# Reading a minibinder interface on a MoaD/ThiS family protein

A glycine sits in a loop of the target, just ahead of two histidines, with no side chain to shield its backbone. Nearby lie hydrophobic strand residues and several arginines. The target is a MoaD/ThiS family protein from a Chloroflexota bacterium, possibly one domain of it.

Target sequence: MEAQTMMVNVRLSADMANILGKPRLTVPLEQDATVADLITILREQHPALQQNLNHVVPIISGHHASPTQQLSAGQEVALLRPIAGG

The starting design is a helical minibinder of 72 residues: DEELERIAREFLEEYRGELSEEELEEMLRNFMNIVRYYMEEYGGGKPPSEKELEEWLEEFYDIYKDYLKRQQ

Modelled complex:
């Protein structure tokens, strides 16, 4: 029995890209993973981004993506940084 | 808010040469949907400052242009 994973691409906002030293990540996810699952995985894999990942606005195909939206292999999720709240 | 839309449109006028008018209008619509969503969910209904809006729009502009390039 093999685990099924898909690779999803993440475009980091400038603040997160500076912290990690790279503009993009590739994240392995389970089939049927959602945007919310992606954010959770990112927090786990990159604790330095924890504050930056609060309130990010995920964008797929030029539109806001809801947390429950399922992801597809090879899809790119852009993370727009939070506006307010410090 | 109509004030935020005016500011965003004014910003996009500075970059008009890279996108068609149709693309700018679509981008503005998508951006304003995002701003409205964020204000309702996280901002307590409070609009962002002009500086915050411009920084967000600049970032979104880059994201949207990358998306449009893939449409070809």
């Amino acid at each position: 029995m093999e685990a099924q994973t898909m690779m999803v691409n993440v475009r980091l906002s400038a603040d997160m890209a500076n912290i990690l030293g790279k503009p993009r990540l590739t994240v392995p996810l389970e089939q049927d993973a959602t945007v919310a699952d992606l954010i959770t995985i990112l927090r786990e894999q990159h604790p330095a981004l924890q504050q930056n990942l609060n309130h990010v606005v995920p964008i797929i195909s030029g539109h806001h993506a809801s947390p429950t939206q399922q992801l597809s292999a090879g899809q790119e999720v852009a993370l727009l940084r939070p506006i307010a709240g410090g | 808010d109509e004030e935020l839309e005016r500011i965003a449109r004014e910003f996009l006028e500075e970059y008009r040469g890279e996108l068609s008018e149709e693309e700018l209008e679509e981008m503005l619509r998508n951006f304003m949907n995002i701003v409205r969503y964020y204000m309702e969910e996280y901002g307590g209904g409070k609009p962002p400052s002009e500086k915050e809006l411009e920084e967000w729009l600049e970032e979104f502009y880059d994201i949207y242009k990358d998306y449009l390039k893939r449409q070809q």

All structures and effects on binding here are computed, and none has been tested experimentally. Each round mutates the parent sequence, meaning the best binder so far.

## Round 1: p.Pro48Gln, p.Trp56Gln

Binder loop residue Pro48 rests on target Ile83. Trp56, in helix 3, covers target Val57, Leu80, Arg81 and Ile83 and hydrogen-bonds to the Arg81 backbone. Do these glutamines favour binding or disfavour it?

Neither, it seems from the prediction, so the parent sequence stays. Gln48 makes little contact, but Gln56 hydrogen-bonds to the target backbone at Pro82 and Ile83, perhaps offsetting lost packing.

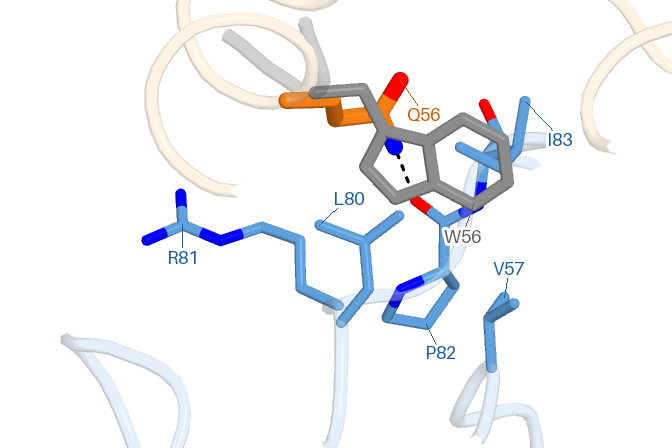
Mutation p.Trp56Gln, with the old side chain gray, the new one orange, and target Val57, Leu80, Arg81, Pro82 and Ile83 blue. Each close-up shows one of several predicted models, with close polar atoms joined by dashes; a bond that most other predictions lack is treated as absent in the text.

## Round 2: p.Ile34Thr, p.Glu59Asp

Binder Ile34, in helix 2, meets target Val57, Ile59 and His64. Glu59, in helix 3, touches target Ser13 and Leu80 and salt-bridges Arg81. Threonine and aspartate: keep or toss?

Either, as predicted binding is about the same; the parent sequence stays. Thr34 retains only target His64 and Asp59 only the salt bridge, so the contacts do not explain this tolerance.

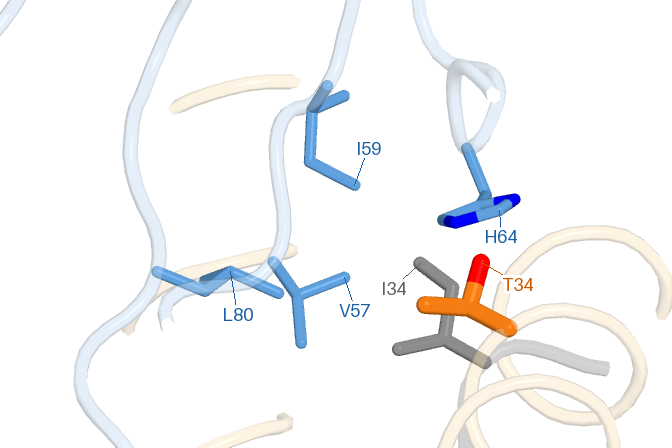
Mutation p.Ile34Thr beside target Val57, Ile59, His64 and Leu80.

## Round 3: p.Trp56Glu, p.Glu59Leu

Binder Trp56 and Glu59 both engage target Leu80 and Arg81. Can you say whether these replacements favour or disfavour binding?

They disfavour predicted binding and are dropped. No reliable bound arrangement emerges. Since glutamine was tolerated at 56, a charge beside hydrophobic residues may be responsible, as may losing the salt bridge from 59.

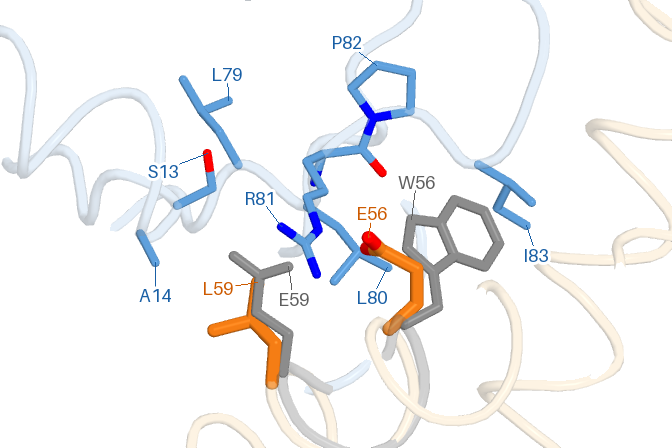
Mutations p.Trp56Glu and p.Glu59Leu laid onto the parent's pose, near target Ser13, Leu80 and Arg81.

## Round 4: p.Leu12Ala, p.Trp56Met, p.Asp62Glu

Binder Leu12, in helix 1, has no steady partner on the target. Trp56 spans target Val57, Leu80, Arg81 and Ile83, while Asp62, in helix 3, grazes target Arg11. Does this variant represent an improvement in binding?

Yes, a predicted improvement, and it becomes the parent sequence. Met56 lies against target Pro82, while contacts at 12 and 62 are unchanged. Binder Tyr37 now reaches target Val57, and Tyr42 hydrogen-bonds to the backbone of target Val56. Flexible methionine may let helix 2 settle better, though no mutation is isolated.

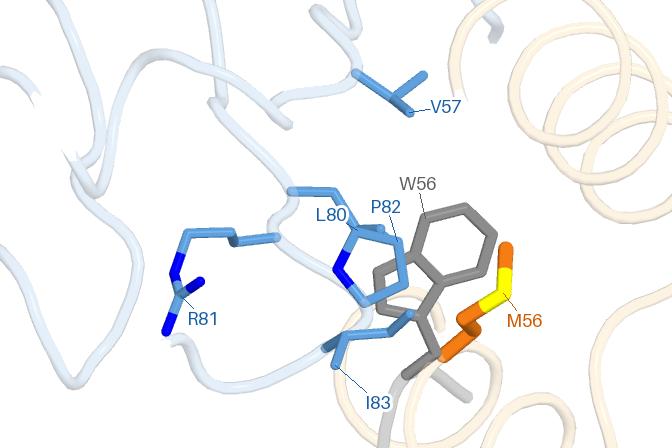
Mutation p.Trp56Met beside target Val57 and Leu80 through Ile83.

## Round 5: p.Phe60Asn, p.Asp66Tyr

In binder helix 3, Phe60 covers target Ile59 and Gly62, and Asp66 pairs with target Arg11 and Arg24. Do these mutations favour binding or disfavour it?

They strongly disfavour predicted binding and are discarded. The binder cannot be placed with confidence, plausibly because it loses both hydrophobic packing and charge pairing.

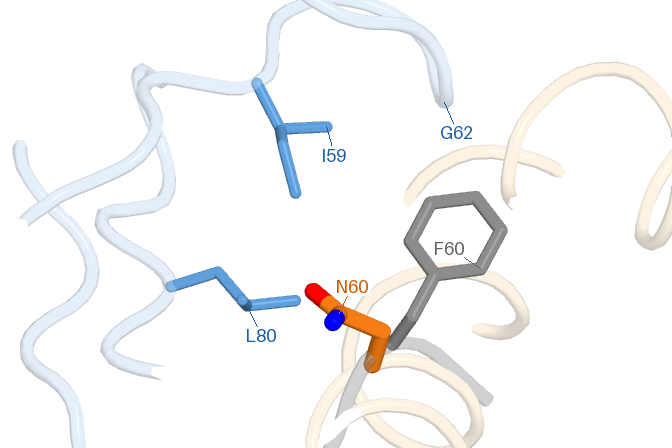
Mutation p.Phe60Asn laid onto the parent's pose, near target Ile59, Gly62 and Leu80.

## Round 6: p.Tyr37Leu, p.Met56Leu, p.Phe60Glu

Binder Tyr37, in helix 2, touches target Val57 and His64; Met56 touches target Pro82; Phe60 touches target Ile59 and Gly62. Keep or toss these mutations?

Toss; predicted binding worsens greatly, and the bound position is uncertain. Burying glutamate against target Ile59 is a likely cost, although the leucines may contribute.

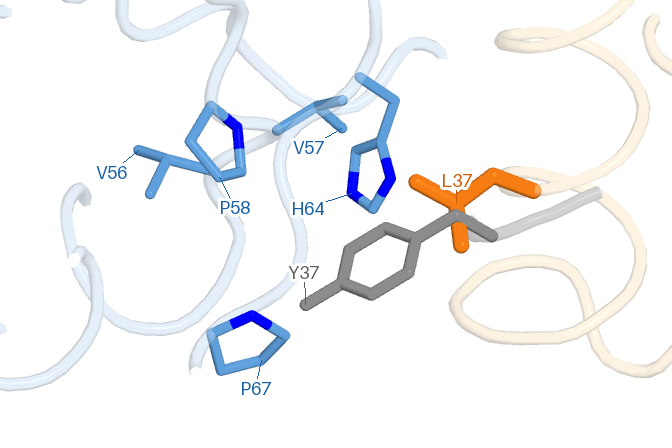
Mutation p.Tyr37Leu near target Val57, His64 and Pro67.

## Round 7: p.Ile34Val, p.Glu52Val, p.Glu59Gln, p.Arg70Lys

Binder Ile34 meets target Val57, Ile59 and His64. Along helix 3, Glu52 touches target Ile83, Glu59 touches target Leu80, and Arg70 pairs with target Glu76 near the positive Arg24. Would you call this set favourable or unfavourable for binding?

It favours predicted binding and is carried forward. Val34 keeps the same partners, Val52 grazes target Pro82 and Ala84, and Gln59 adds a hydrogen bond to the backbone of target Arg81. Lys70 keeps the salt bridge without approaching target Arg24. The added bond and reduced repulsion may both help.

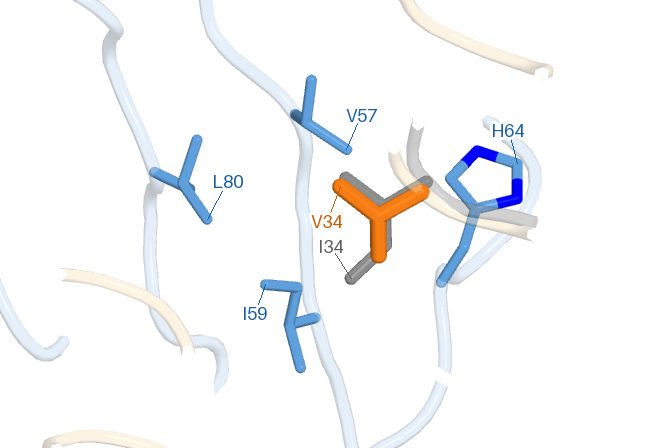
Mutation p.Ile34Val beside target Val57, Ile59, His64 and Leu80.

## Round 8: p.Asn33Pro, p.Glu55Asn

Binder Asn33, in helix 2, makes no lasting target contact, and Glu55, in helix 3, skims target Pro82, Ile83 and Ala84. In your view, is this variant a gain or a loss for binding?

Seemingly a gain, as modelled, and both mutations stay. Pro33 brushes target His64. Asn55 nestles against target Ile83 and hydrogen-bonds to its backbone, suggesting that a short amide suits this loop.

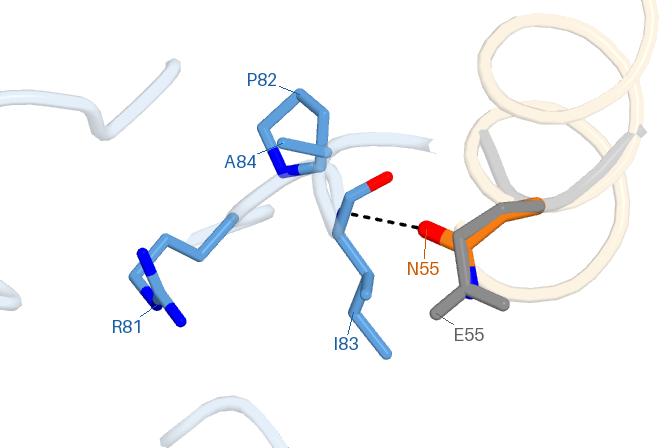
Mutation p.Glu55Asn beside target Arg81 through Ala84.

## Round 9: p.Val34Asp, p.Tyr37Phe

Binder Val34 sits against target Val57, Ile59 and His64, and Tyr37 against target Val57, His64 and Pro67. Does this variant improve binding?

No, it is a large predicted regression and is dropped. Both positions keep their partners, and Asp34 even hydrogen-bonds to target His64. That bond probably cannot repay the cost of stripping water from a carboxylate, though the lost tyrosine hydroxyl may also matter.

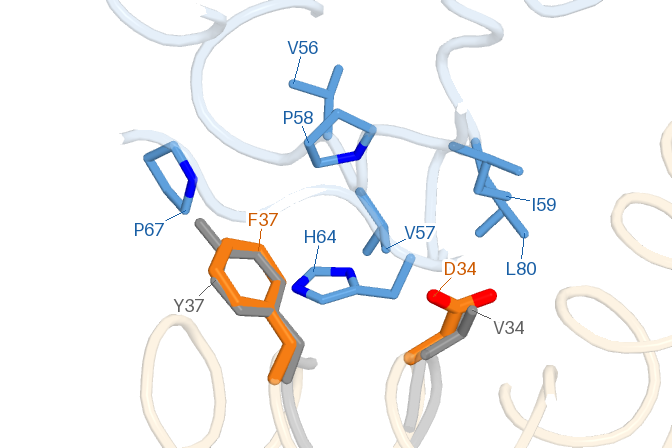
Mutations p.Val34Asp and p.Tyr37Phe beside target Val57, Ile59, His64 and Pro67.

## Round 10: p.Phe60Pro, p.Lys70Arg

Binder Phe60 now contacts target Ile59, Gly62 and Leu80, while Lys70 pairs with target Glu76. Do these mutations favour binding or disfavour it?

They sharply disfavour predicted binding and are rejected. No dependable complex emerges. Proline is the likelier cause, since it removes the ring and can distort helix 3, whereas earlier parents accommodated Arg70.

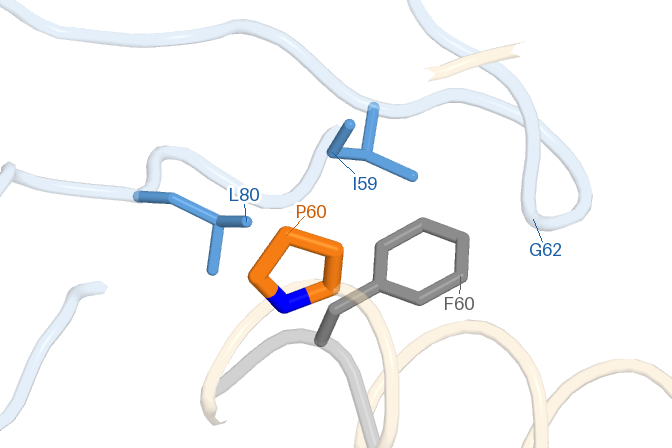
Mutation p.Phe60Pro near target Ile59, Gly62 and Leu80.

## Round 11: p.Glu2Pro, p.Gly43Ser

Neither binder Glu2, in helix 1, nor Gly43, in a loop, touches the target consistently. Proline and serine: keep or toss?

Keep; predicted binding improves, giving a new parent sequence. Neither new residue engages the target, while binder Val34 loses target His64 and Asn55 loses its backbone hydrogen bond. The contacts do not explain the gain.

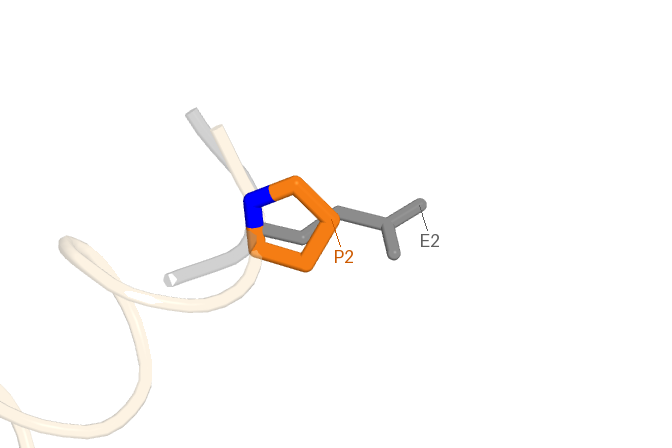
Mutation p.Glu2Pro, with no target residue close enough to draw.

## Round 12: p.Asn30Gln, p.Ile63Leu, p.Tyr67Asp

Binder Asn30, in helix 2, hydrogen-bonds to the backbone of target Gly62 and touches His63. In helix 3, Ile63 meets target Arg11, Ile59 and Ala78, and Tyr67 covers target Ser61 and Gly62. Can you say whether this set favours or disfavours binding?

It disfavours predicted binding and is set aside. Leu63 keeps the same partners, but Gln30 bonds to target His63 instead, Asp67 touches only target Ser61, and binder Asp66 loses target Arg24. Releasing the target's glycine may explain the decline.

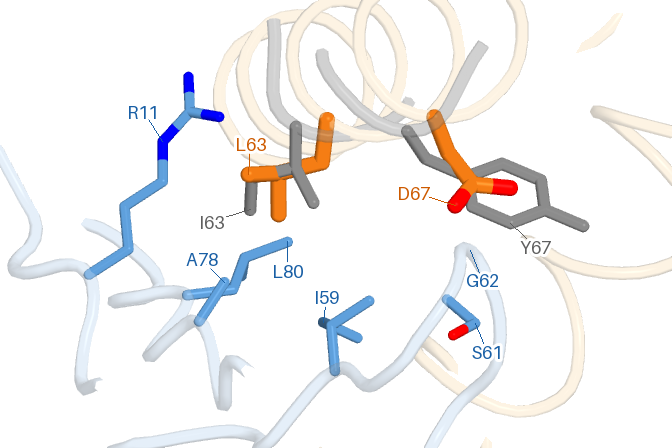
Mutations p.Ile63Leu and p.Tyr67Asp beside target Arg11, Ile59, Ser61, Gly62 and Ala78.

## Round 13: p.Tyr38Trp, p.Asn55Ser, p.Leu57Ala, p.Gln59Glu

Binder Tyr38, in helix 2, rests on target Pro82. In helix 3, Asn55 skims target Arg81 and Ile83, Leu57 lacks steady target contact, and Gln59 engages target Leu80 and the Arg81 backbone. Would you judge this variant a gain or a loss?

Seemingly a loss in predicted binding, so the parent sequence stays. Trp38 adds target His55 and Val57, Ser55 bonds to the backbone of target Ile83, and Glu59 keeps its bond. However, binder Asn30 loses its bond to target Gly62. Extra contacts may not compensate, and Ala57 might weaken the binder's own packing.

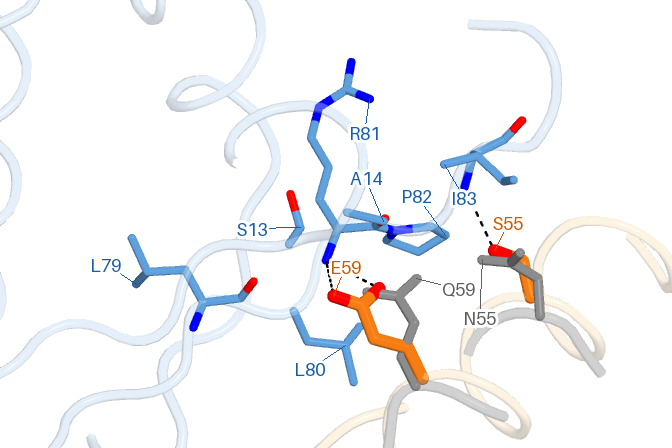
Mutations p.Gln59Glu and p.Asn55Ser beside target Leu80 through Ile83.

## Round 14: p.Tyr42Ser, p.Asn55Leu, p.Glu62Tyr, p.Tyr67Gln

Binder Tyr42, in helix 2, lies against target His55 and Val56, bonding to the latter's backbone. Asn55 grazes target Arg81 and Ile83, Glu62 grazes target Arg11, and Tyr67 covers target Ser61 and Gly62. Is this variant an improvement in binding?

No, it is a large predicted regression and is discarded. Ser42 retains only target His55, while Leu55 and Tyr62 make little contact. Gln67 hydrogen-bonds to target Ile59, Ser61, Gly62 and Glu76, but these bonds compete with water and may not replace the lost aromatic packing.

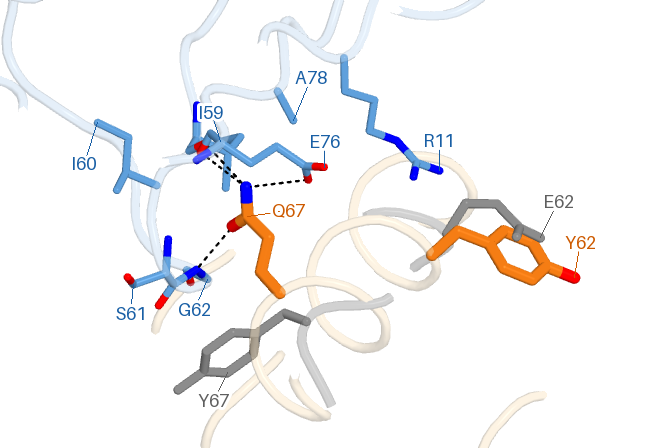
Mutations p.Tyr67Gln and p.Glu62Tyr beside target Arg11, Ile59, Ser61, Gly62 and Glu76.

## Round 15: p.Asn30Leu, p.Met56Tyr

Binder Asn30 bonds to target Gly62 and touches His63, while Met56 lies on target Leu80 and Pro82. Do these mutations favour binding or disfavour it?

They strongly disfavour predicted binding and are dropped. Leu30 still touches target His63, but its side chain cannot hydrogen-bond. Tyr56 keeps methionine's partners, while binder Phe60 loses target Gly62. A looser hold on that glycine is a plausible cause, though tyrosine's shape may contribute.

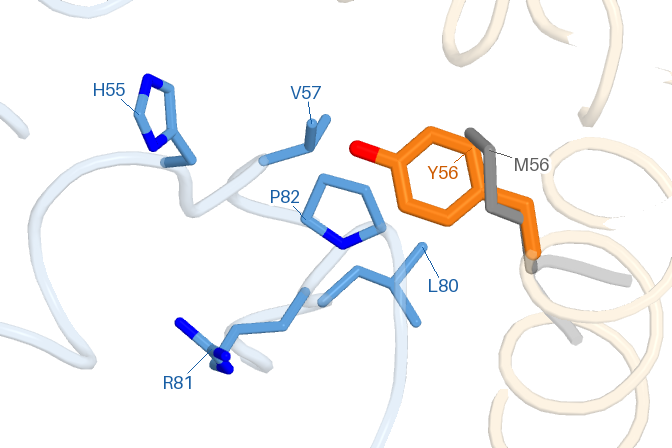
Mutation p.Met56Tyr beside target Val57, Leu80 and Pro82.

## Round 16: p.Asn30Thr, p.Tyr37Gln, p.Gln59Trp

Binder Asn30 engages target Gly62 and His63; Tyr37 covers target Val57, His64 and Pro67; Gln59 engages target Leu80 and Arg81. Keep or toss these mutations?

Toss; predicted binding is far worse, with no trustworthy placement of the binder. Lost backbone bonds, lost ring packing and a bulky tryptophan could each play a part.

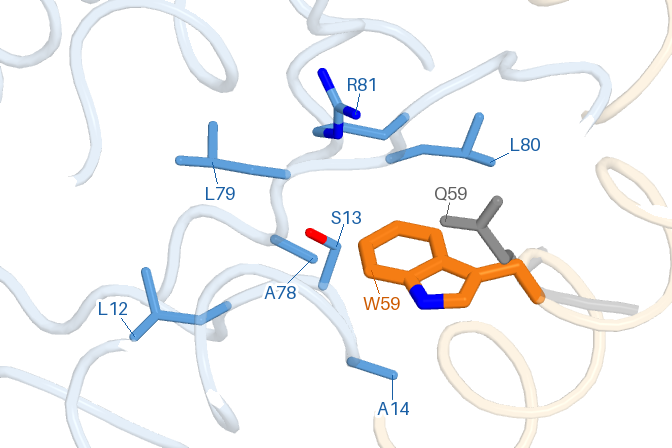
Mutation p.Gln59Trp laid onto the parent's pose, near target Ser13, Leu80 and Arg81.

## What this target wants from a binder

The best design comes from round 11, carries the mutations of rounds 4, 7 and 8 as well, and is predicted to bind far better than the start.

Final sequence: DPELERIAREFAEEYRGELSEEELEEMLRNFMPVVRYYMEEYSGGKPPSEKVLENMLEQFYEIYKDYLKKQQ

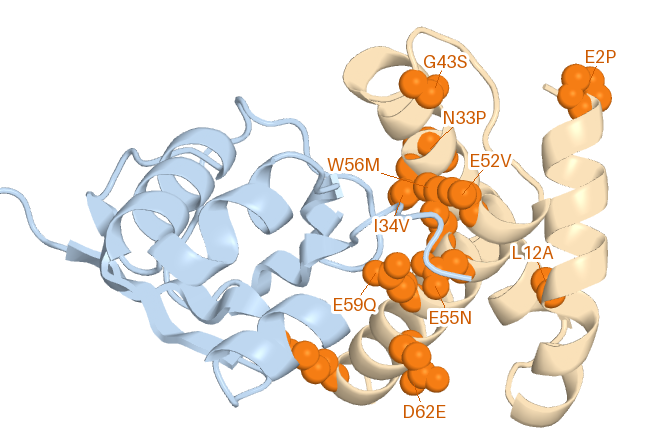
The whole final complex, with the target pale blue, the binder pale orange and side chains that differ from the start as orange spheres.

The predictions favour a hydrophobic centre, with binder Val34, Met56, Phe60 and Ile63 covering target Val57, Ile59, Ala78, Leu80 and Pro82. Around it, binder tyrosines at 37, 38, 42 and 67 lay their rings against the target's loops.

They also favour well-placed polar groups. Binder Asn30, Tyr42 and Gln59 hydrogen-bond to the target backbone at Gly62, Val56 and Arg81, respectively, and binder Asp66 complements target Arg11 and Arg24.

The predictions argue against acidic residues at binder positions 34, 56 and 60, and against replacing Asn30, Tyr37, Phe60 or Tyr67. Because every round combines mutations, these preferences are inferences. Overall, the models favour keeping the centre uncharged and the target's Gly62 loop engaged over simply adding contacts.